# Fitting a Minibinder to a Viral Deoxyribonucleoside Kinase

A surface rich in alanine and proline poses a chemical problem: its side chains are short and offer few distinctive groups to recognize. A 79-residue helical minibinder faced such a site on the deoxyribonucleoside kinase of Megalocytivirus. Nothing was measured in a laboratory; every structure and outcome was a computed prediction.

Target sequence: MWRTQKNIPQVCAYDKMAPVYTVFGHVGVGKSSLLRSLANTGINVVLEPTDTWEPFFQLYYKDPVRWAAAFQMTVIRSYSHIYSANKDNPLPTVVERSPQCCRAFVAWLYATGQLDTVSHDTINTYIAAVPWFSNVTQVYLRCSPTVAAARALARPNELNPCAPDYMAFLHTQWEARVTPDTIIIDAEQDMDTVRRQFIELLHI

Starting binder: MSEELKKVLEELKEELKKYKDKYPQKVKNIMSFIDYLVNNFNEELFKEAEKAVKQVAKDDPKVMELLKKFKEEVEKKNS

Folding the sequences together gives this model.
């Protein structure tokens, strides 16, 4: 928990650690479907709790400028809970996104005038302070923004924005998060192939 | 962009606005997709946009006629 300059608690993130993976990528890329397919396989799968976000999404849709900050804070708070609830799980853990992924959405909101500068800076400071797993392996489900936008648009009940300019903006954010240690899976492949490649990473 | 394509595009958007009260986010996404296809035409993306239009406007013959004309005019531009 907490980031302090004092001695790190002996019990926390430096003890026994099952591997932790975070999976990131576009809305519509198949991220949640992939992770759900791993249920009951000896992996602790943690999905974004999107049903708990739905009331804020409805508020945001009606008045984006008024609700953007509160919505983002609600999303970011969910990751603090995810960390607390799962930090001691003995199984390999796969989490849908991470607090740092929130920076992409915050950047879009700021770039499009939906967040003021004070809110933007405050939210980014808060993202940095959210406790998270150490030694996380990042897995990027890479998909072109046009393919991701098309997949999202094809969903009959998709309420999330999926316009090509939004997806192109997010794509730059996802690509900018790639480091030499990031594992990249081509998510334009069929889901069975993506699943097999992902399972190989987990040494199962 | 040709004057014909510009006219078809404007008419198509005007007709789609009729569905904005019932499907506000979907119509917004559809319009953005149509704008993208003007300079980035792709048959697969057009088919997805067409499906999305049918989910919103289903049997509206004027919308479907304009969408057909849009495809024809974009294909002329890119031929």
């Amino acid at each position: 928990m907490w980031r302090t300059q004092k001695n790190i608690p002996q019990v926390c993130a430096y003890d026994k650690m099952a591997p932790v993976y975070t999976v990131f990528g576009h809305v519509g890329v198949g991220k949640s479907s992939l992770l759900r397919s791993l249920a009951n396989t000896g992996i602790n799968v943690v999905l974004e709790p999107t049903d708990t976000w739905e009331p804020f999404f409805q508020l945001y849709y009606k008045d984006p400028v008024r609700w953007a900050a509160a919505f983002q804070m609600t999303v970011i708070r969910s990751y603090s809970h995810i960390y607390s609830a799962n930090k001691d799980n003995p199984l390999p853990t796969v989490v849908e996104r991470s607090p740092q992924c929130c920076r992409a959405f915050v950047a879009w909101l700021y770039a499009t005038g939906q967040l003021d500068t004070v809110s933007h800076d405050t939210i980014n400071t808060y993202i940095a302070a959210v406790p998270w797993f150490s030694n996380v392996t990042q897995v990027y489900l890479r998909c072109s923004p046009t393919v991701a936008a098309a997949r999202a648009l094809a969903r009959p009940n998709e309420l999330n924005p999926c316009a090509p300019d939004y997806m192109a903006f997010l794509h730059t954010q996802w690509e900018a998060r790639v480091t030499p240690d990031t594992i990249i899976i081509d998510a334009e492949q069929d889901m069975d192939t993506v699943r097999r490649q992902f399972i190989e990473l987990l040494h199962i | 962009m040709s004057e014909e394509l510009k006219k078809v595009l404007e008419e198509l958007k005007e007709e789609l606005k009729k569905y904005k009260d019932k499907y506000p986010q979907k119509v917004k996404n559809i319009m953005s997709f149509i704008d993208y296809l003007v300079n980035n035409f792709n048959e697969e993306l057009f088919k997805e946009a067409e499906k999305a239009v049918k989910q919103v406007a289903k049997d509206d013959p004027k919308v479907m006629e304009l969408l057909k004309k849009f495809k024809e005019e974009v294909e002329k531009k890119n031929s």

Each design was made from, and compared with, the current lead, meaning the best binder up to that point. All substitutions were in the binder.

## Design 1: Y36→I

After Y36→I, the binder showed a loss in predicted affinity relative to the starting sequence. A branched aliphatic side chain replaced an aromatic one on helix 2, but neither binder could be placed reliably on the target, so contacts offered no explanation. The starting sequence remained the current lead.

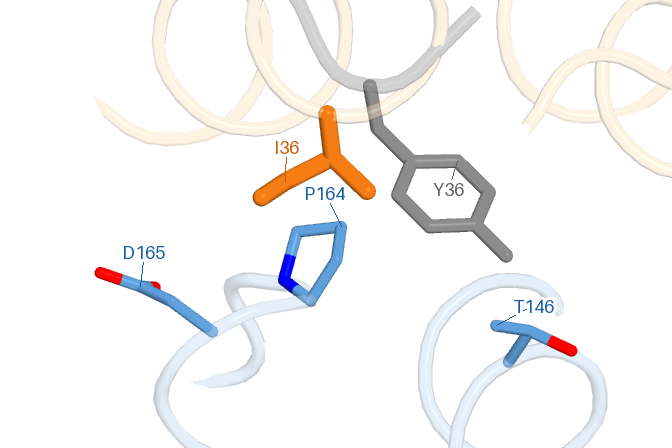
Y36→I with target T146, P164 and D165, showing the old side chain in gray, the new one in orange and target residues in blue. These views use one predicted model apiece and draw its polar contacts as dashes; a bond that most other predictions lack is treated as absent in the text.

## Design 2: N29→D + E48→S

N29→D + E48→S produced far tighter predicted binding than the current lead, and both were kept. A defined binding mode emerged. On helix 2, D29 lay against target P161 and C162 and hydrogen-bonded to the C162 backbone, a suitable role for a carboxylate. On helix 3, the small S48 rested on target A150. Their contributions could not be separated.

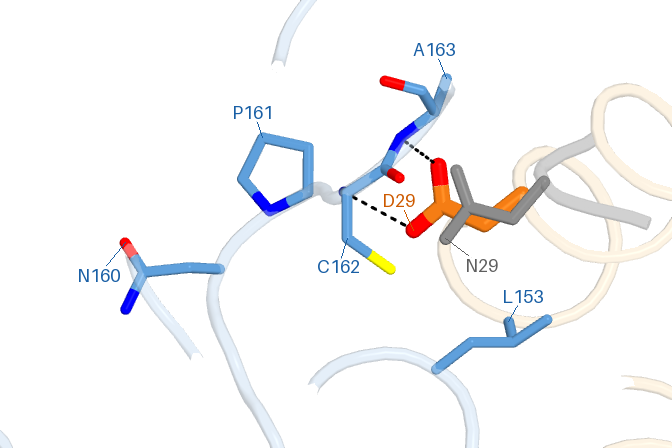
N29→D with target L153, N160, P161, C162 and A163.

## Design 3: Y36→F

With Y36→F, predicted affinity went up. Tyrosine had touched target P164, whereas phenylalanine also reached target T146. Removing the hydroxyl probably let the ring settle against the nonpolar parts of both. This design became the current lead.

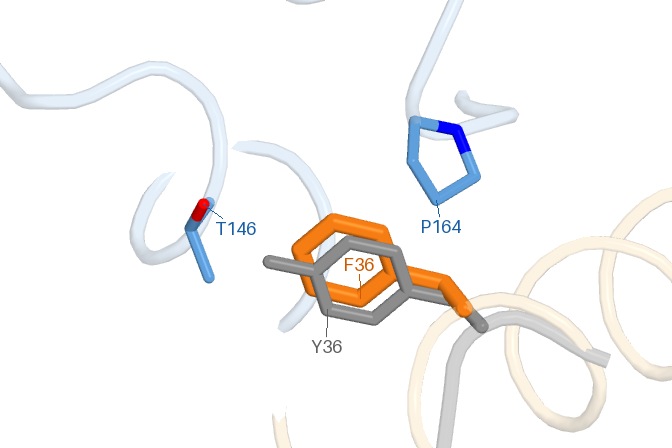
Y36→F with target T146 and P164.

## Design 4: F33→D

F33→D brought a large loss in predicted affinity. On helix 2, the phenyl ring had nestled among target A149, A150, L153 and P164. With aspartate, no dependable complex emerged, plausibly because a short, charged group could not cover that hydrophobic patch. F33 stayed.

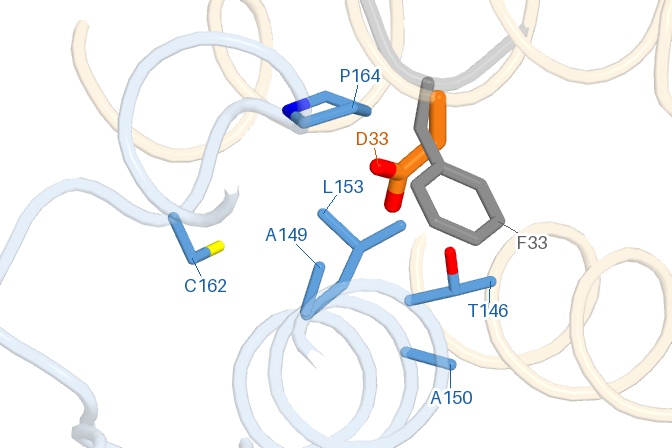
F33→D, overlaid on the earlier design's pose, with target A149, A150, L153 and P164.

## Design 5: F36→E + Q55→I

Compared with the current lead, F36→E + Q55→I gave far looser modelled binding and was discarded. E36 still touched target P164 but lost T146. On helix 3, I55 still met target P156 but lacked glutamine's hydrogen bond to the target A154 backbone. Either loss could have mattered, and new contacts from binder Q25, L45 and S48 did not compensate.

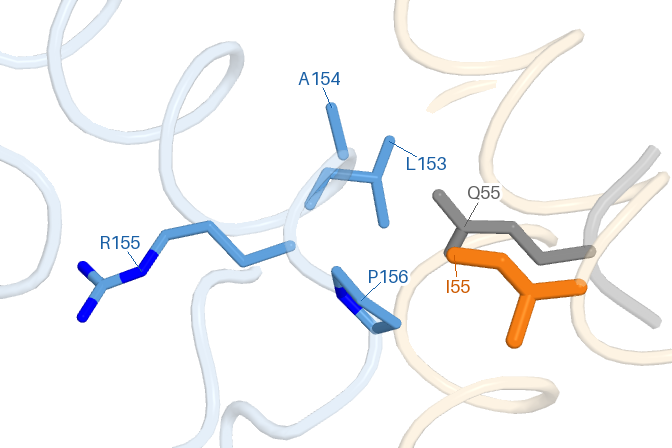
Q55→I with target L153, A154, R155 and P156.

## Design 6: F33→Y

For F33→Y, predicted affinity was essentially flat. Tyrosine gave up target A150 but reached target C162 and A163, hydrogen-bonding to the C162 backbone. Binder L45 and S48 also gained contacts, while binder F36 lost target T146. Gains and losses apparently cancelled, and F33 was retained.

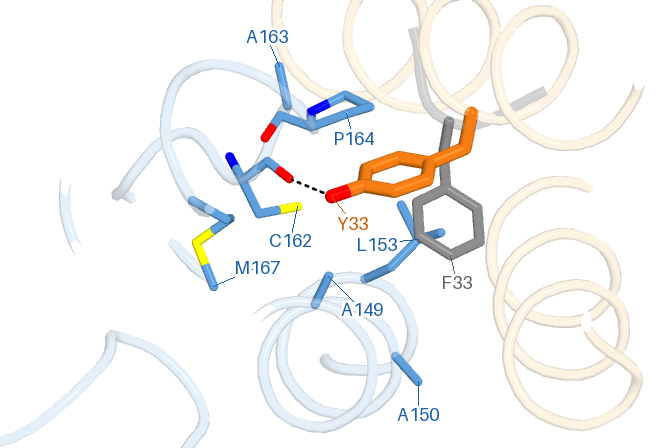
F33→Y with target A149, A150, L153, C162, A163 and P164.

## Design 7: Q55→V

After Q55→V, the binder showed a large loss in predicted affinity. Like isoleucine before it, valine touched target P156 but could not hydrogen-bond to the target A154 backbone. Because this substitution came alone, it pointed more directly to the value of glutamine's amide. Q55 stayed.

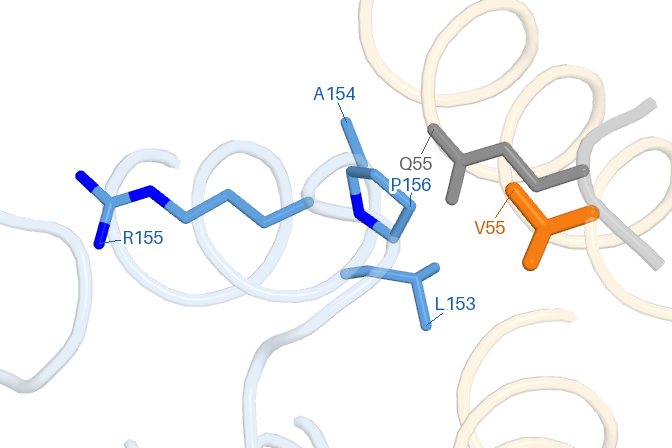
Q55→V with target L153, A154, R155 and P156.

## Design 8: K26→E + L45→Y

K26→E + L45→Y produced much looser predicted binding, and neither was kept. On helix 2, K26 had hydrogen-bonded to the backbone of target L153 and R155. Glutamate, which cannot donate to carbonyls, made no lasting contact. On helix 3, Y45 added target A150 to leucine's contact with target T146. Losing lysine seemed the likelier cause, though it was not tested alone.

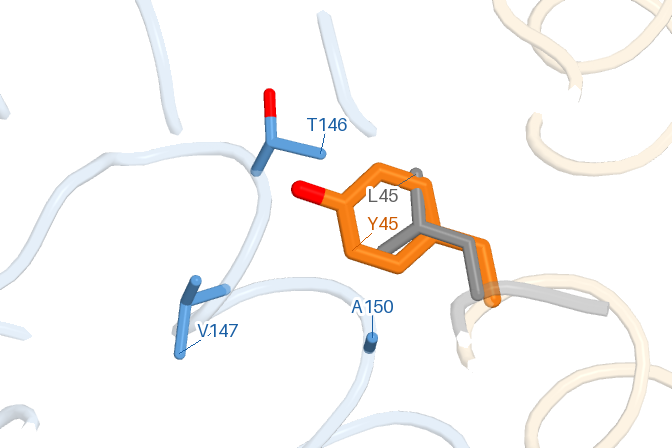
L45→Y with target T146, V147 and A150.

## Design 9: Q25→F + F33→L + L45→A + Q55→R

With Q25→F + F33→L + L45→A + Q55→R, predicted affinity went sharply down. The original residues had touched target Y61, the patch around L153, T146, and the A154 backbone, respectively. The variant had no reliable placement, so no single substitution could be blamed. All were dropped.

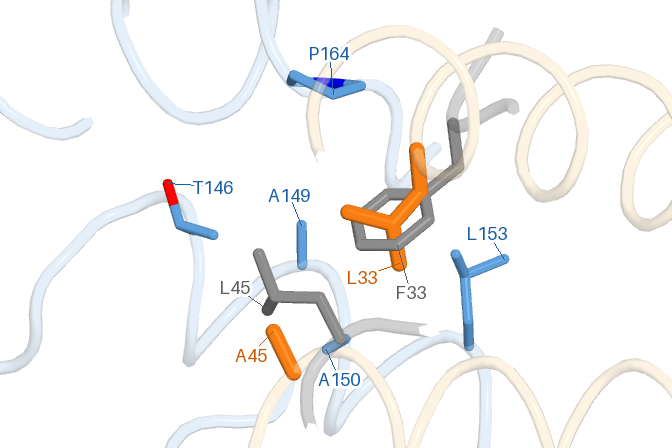
F33→L + L45→A with target T146, A149, A150, L153 and P164.

## Design 10: Q25→I + S48→F + A49→M + K51→M

Q25→I + S48→F + A49→M + K51→M led to a large loss in computed affinity and was set aside. I25 still met target Y61, and M49 only grazed target L153. M51 leaned on target A154, while F48 spread from target A150 to R151 and A154. The added contacts did not explain the loss, although extra bulk on helix 3 may have disturbed the fit.

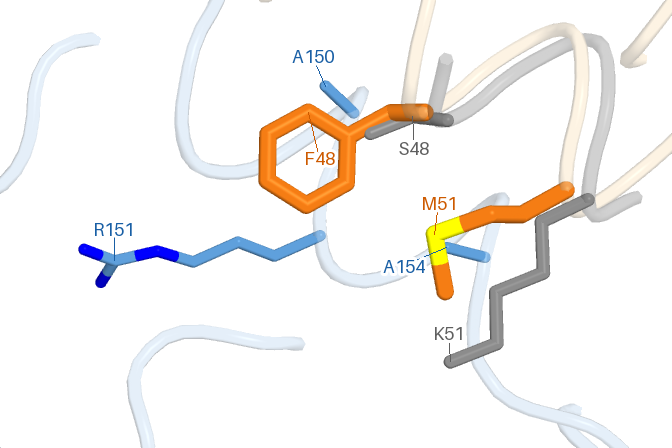
S48→F + K51→M with target A150, R151 and A154.

## Design 11: Q25→M + D29→S + F36→L + K51→E

Against the current lead, Q25→M + D29→S + F36→L + K51→E gave far looser predicted binding. S29 lacked aspartate's hydrogen bond to target C162, and L36 did not reach target T146. These losses may have outweighed the contacts that M25 gained with target P161 and E51 with target A154. The set was discarded.

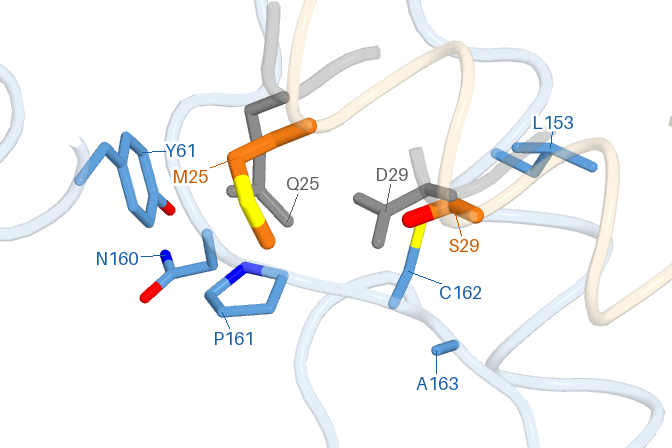
D29→S + Q25→M with target Y61, L153, P161, C162 and A163.

## Design 12: A52→W

For A52→W, predicted affinity fell steeply. The alanine methyl on helix 3 had sat against target L153, and with tryptophan the binder had no well-defined placement. There was probably no room for an indole ring. A52 stayed.

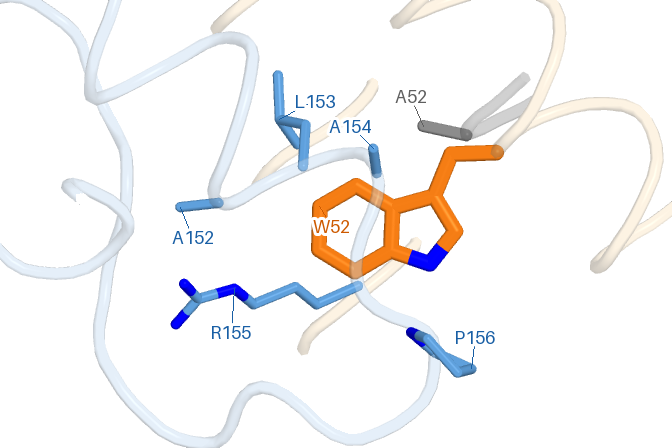
A52→W with target A152, L153, A154, R155 and P156.

## Design 13: F36→H

After F36→H, the binder lost predicted affinity relative to the current lead. Histidine touched target P164 but not T146, suggesting that the smaller, more polar ring bridged them less well. F36 was retained.

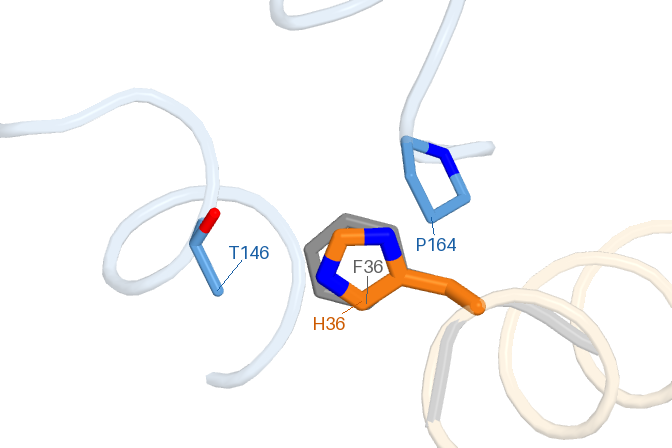
F36→H with target T146 and P164.

## Design 14: S48→W

S48→W produced far looser modelled binding and was rejected. Tryptophan extended from target A150 to R151 and A154, and binder I30 and K51 gained contacts too. Contacts alone again failed to explain the loss, but together with Design 10 it suggested that a large ring here hindered the seating of helix 3.

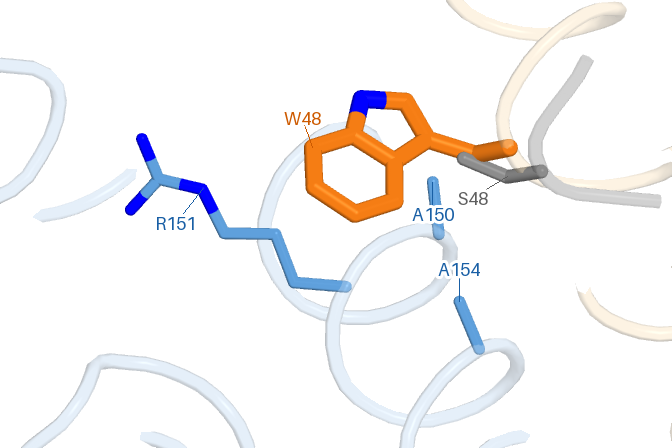
S48→W with target A150, R151 and A154.

## Design 15: D35→E

With D35→E, predicted affinity rose, giving a new current lead. Neither side chain made lasting contact with the target, so the effect was presumably indirect. Glutamate favors helices more than aspartate does and may have steadied helix 2, where binder I30 now touched target L153.

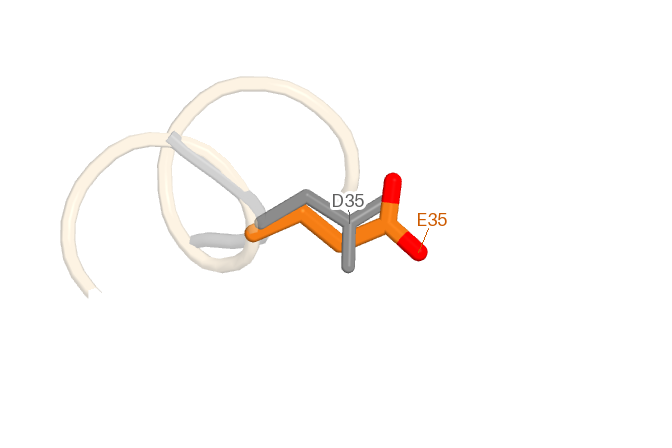
D35→E, with no target residue near enough to be drawn.

## Design 16: A52→E

A52→E brought a large loss in predicted affinity, and the complex could no longer be modelled reliably. Glutamate introduced both length and charge where alanine had met the nonpolar target L153. As with tryptophan, crowding was a plausible cause. A52 again stayed.

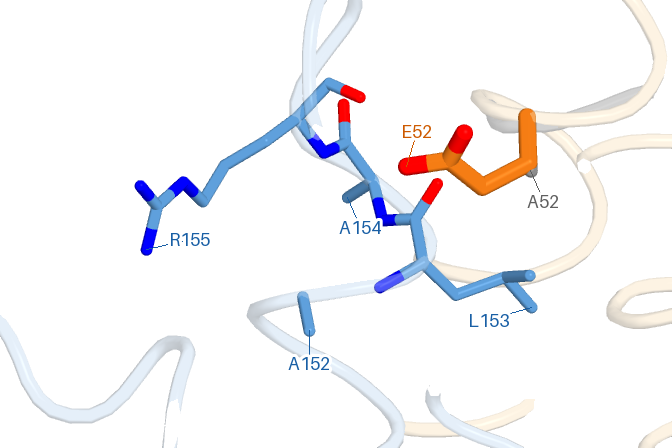
A52→E, overlaid on the earlier design's pose, with target A152, L153, A154 and R155.

## Design 17: M1→P + Q25→M + F41→W + L45→H

Compared with the current lead, M1→P + Q25→M + F41→W + L45→H produced tighter predicted binding, and all were kept. On helix 2, the flexible, nonpolar M25 touched target P161 as well as Y61. H45 reached beyond target T146 to V147 and A150. Binder loop positions 1 and 41 made no persistent target contact before or after. Broader coverage may have helped, but no substitution was isolated.

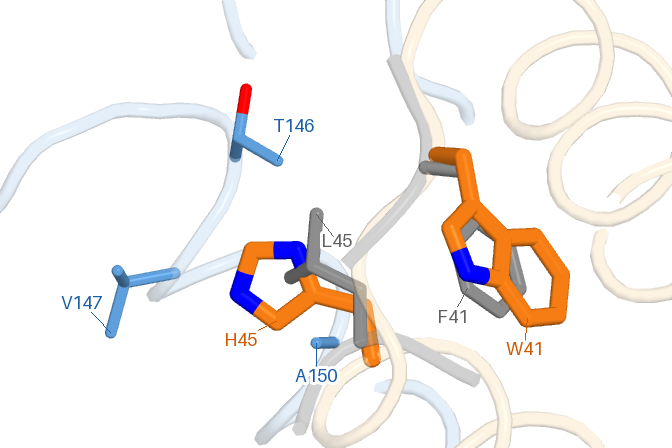
L45→H + F41→W with target T146, V147 and A150.

## The resulting binder

Design 17 was the best overall, with far better predicted binding than the start. It carried M1→P + Q25→M + N29→D + D35→E + Y36→F + F41→W + L45→H + E48→S.

Final binder: PSEELKKVLEELKEELKKYKDKYPMKVKDIMSFIEFLVNNWNEEHFKSAEKAVKQVAKDDPKVMELLKKFKEEVEKKNS

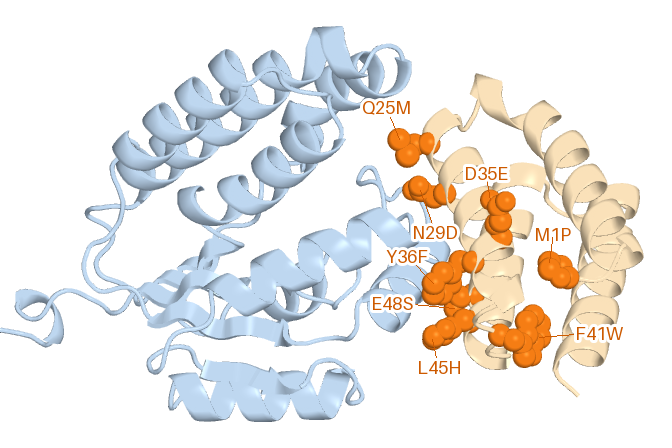
The final complex, with the target in pale blue, the binder in pale orange and side chains that differ from the start as orange spheres.

## What this target wanted

The predictions favored an aromatic center on binder helix 2: phenylalanine or tyrosine at position 33 against target A149, L153 and P164, and phenylalanine at 36 spanning target T146 and P164. Around it, they favored polar side chains that hydrogen-bonded to the target's backbone, with K26 reaching target L153 and R155, D29 reaching target C162, and Q55 reaching target A154. Of these polar positions, only 55 was tested alone.

Where helix 3 approached target A150 and L153, the predictions favored the small S48 and A52. Binder E35 appeared to help indirectly, while M25 and H45 were supported only as part of a group. The predictions argued against charge at binder position 33, bulk at 48 or 52, and replacing a backbone-binding polar side chain with one that could only pack.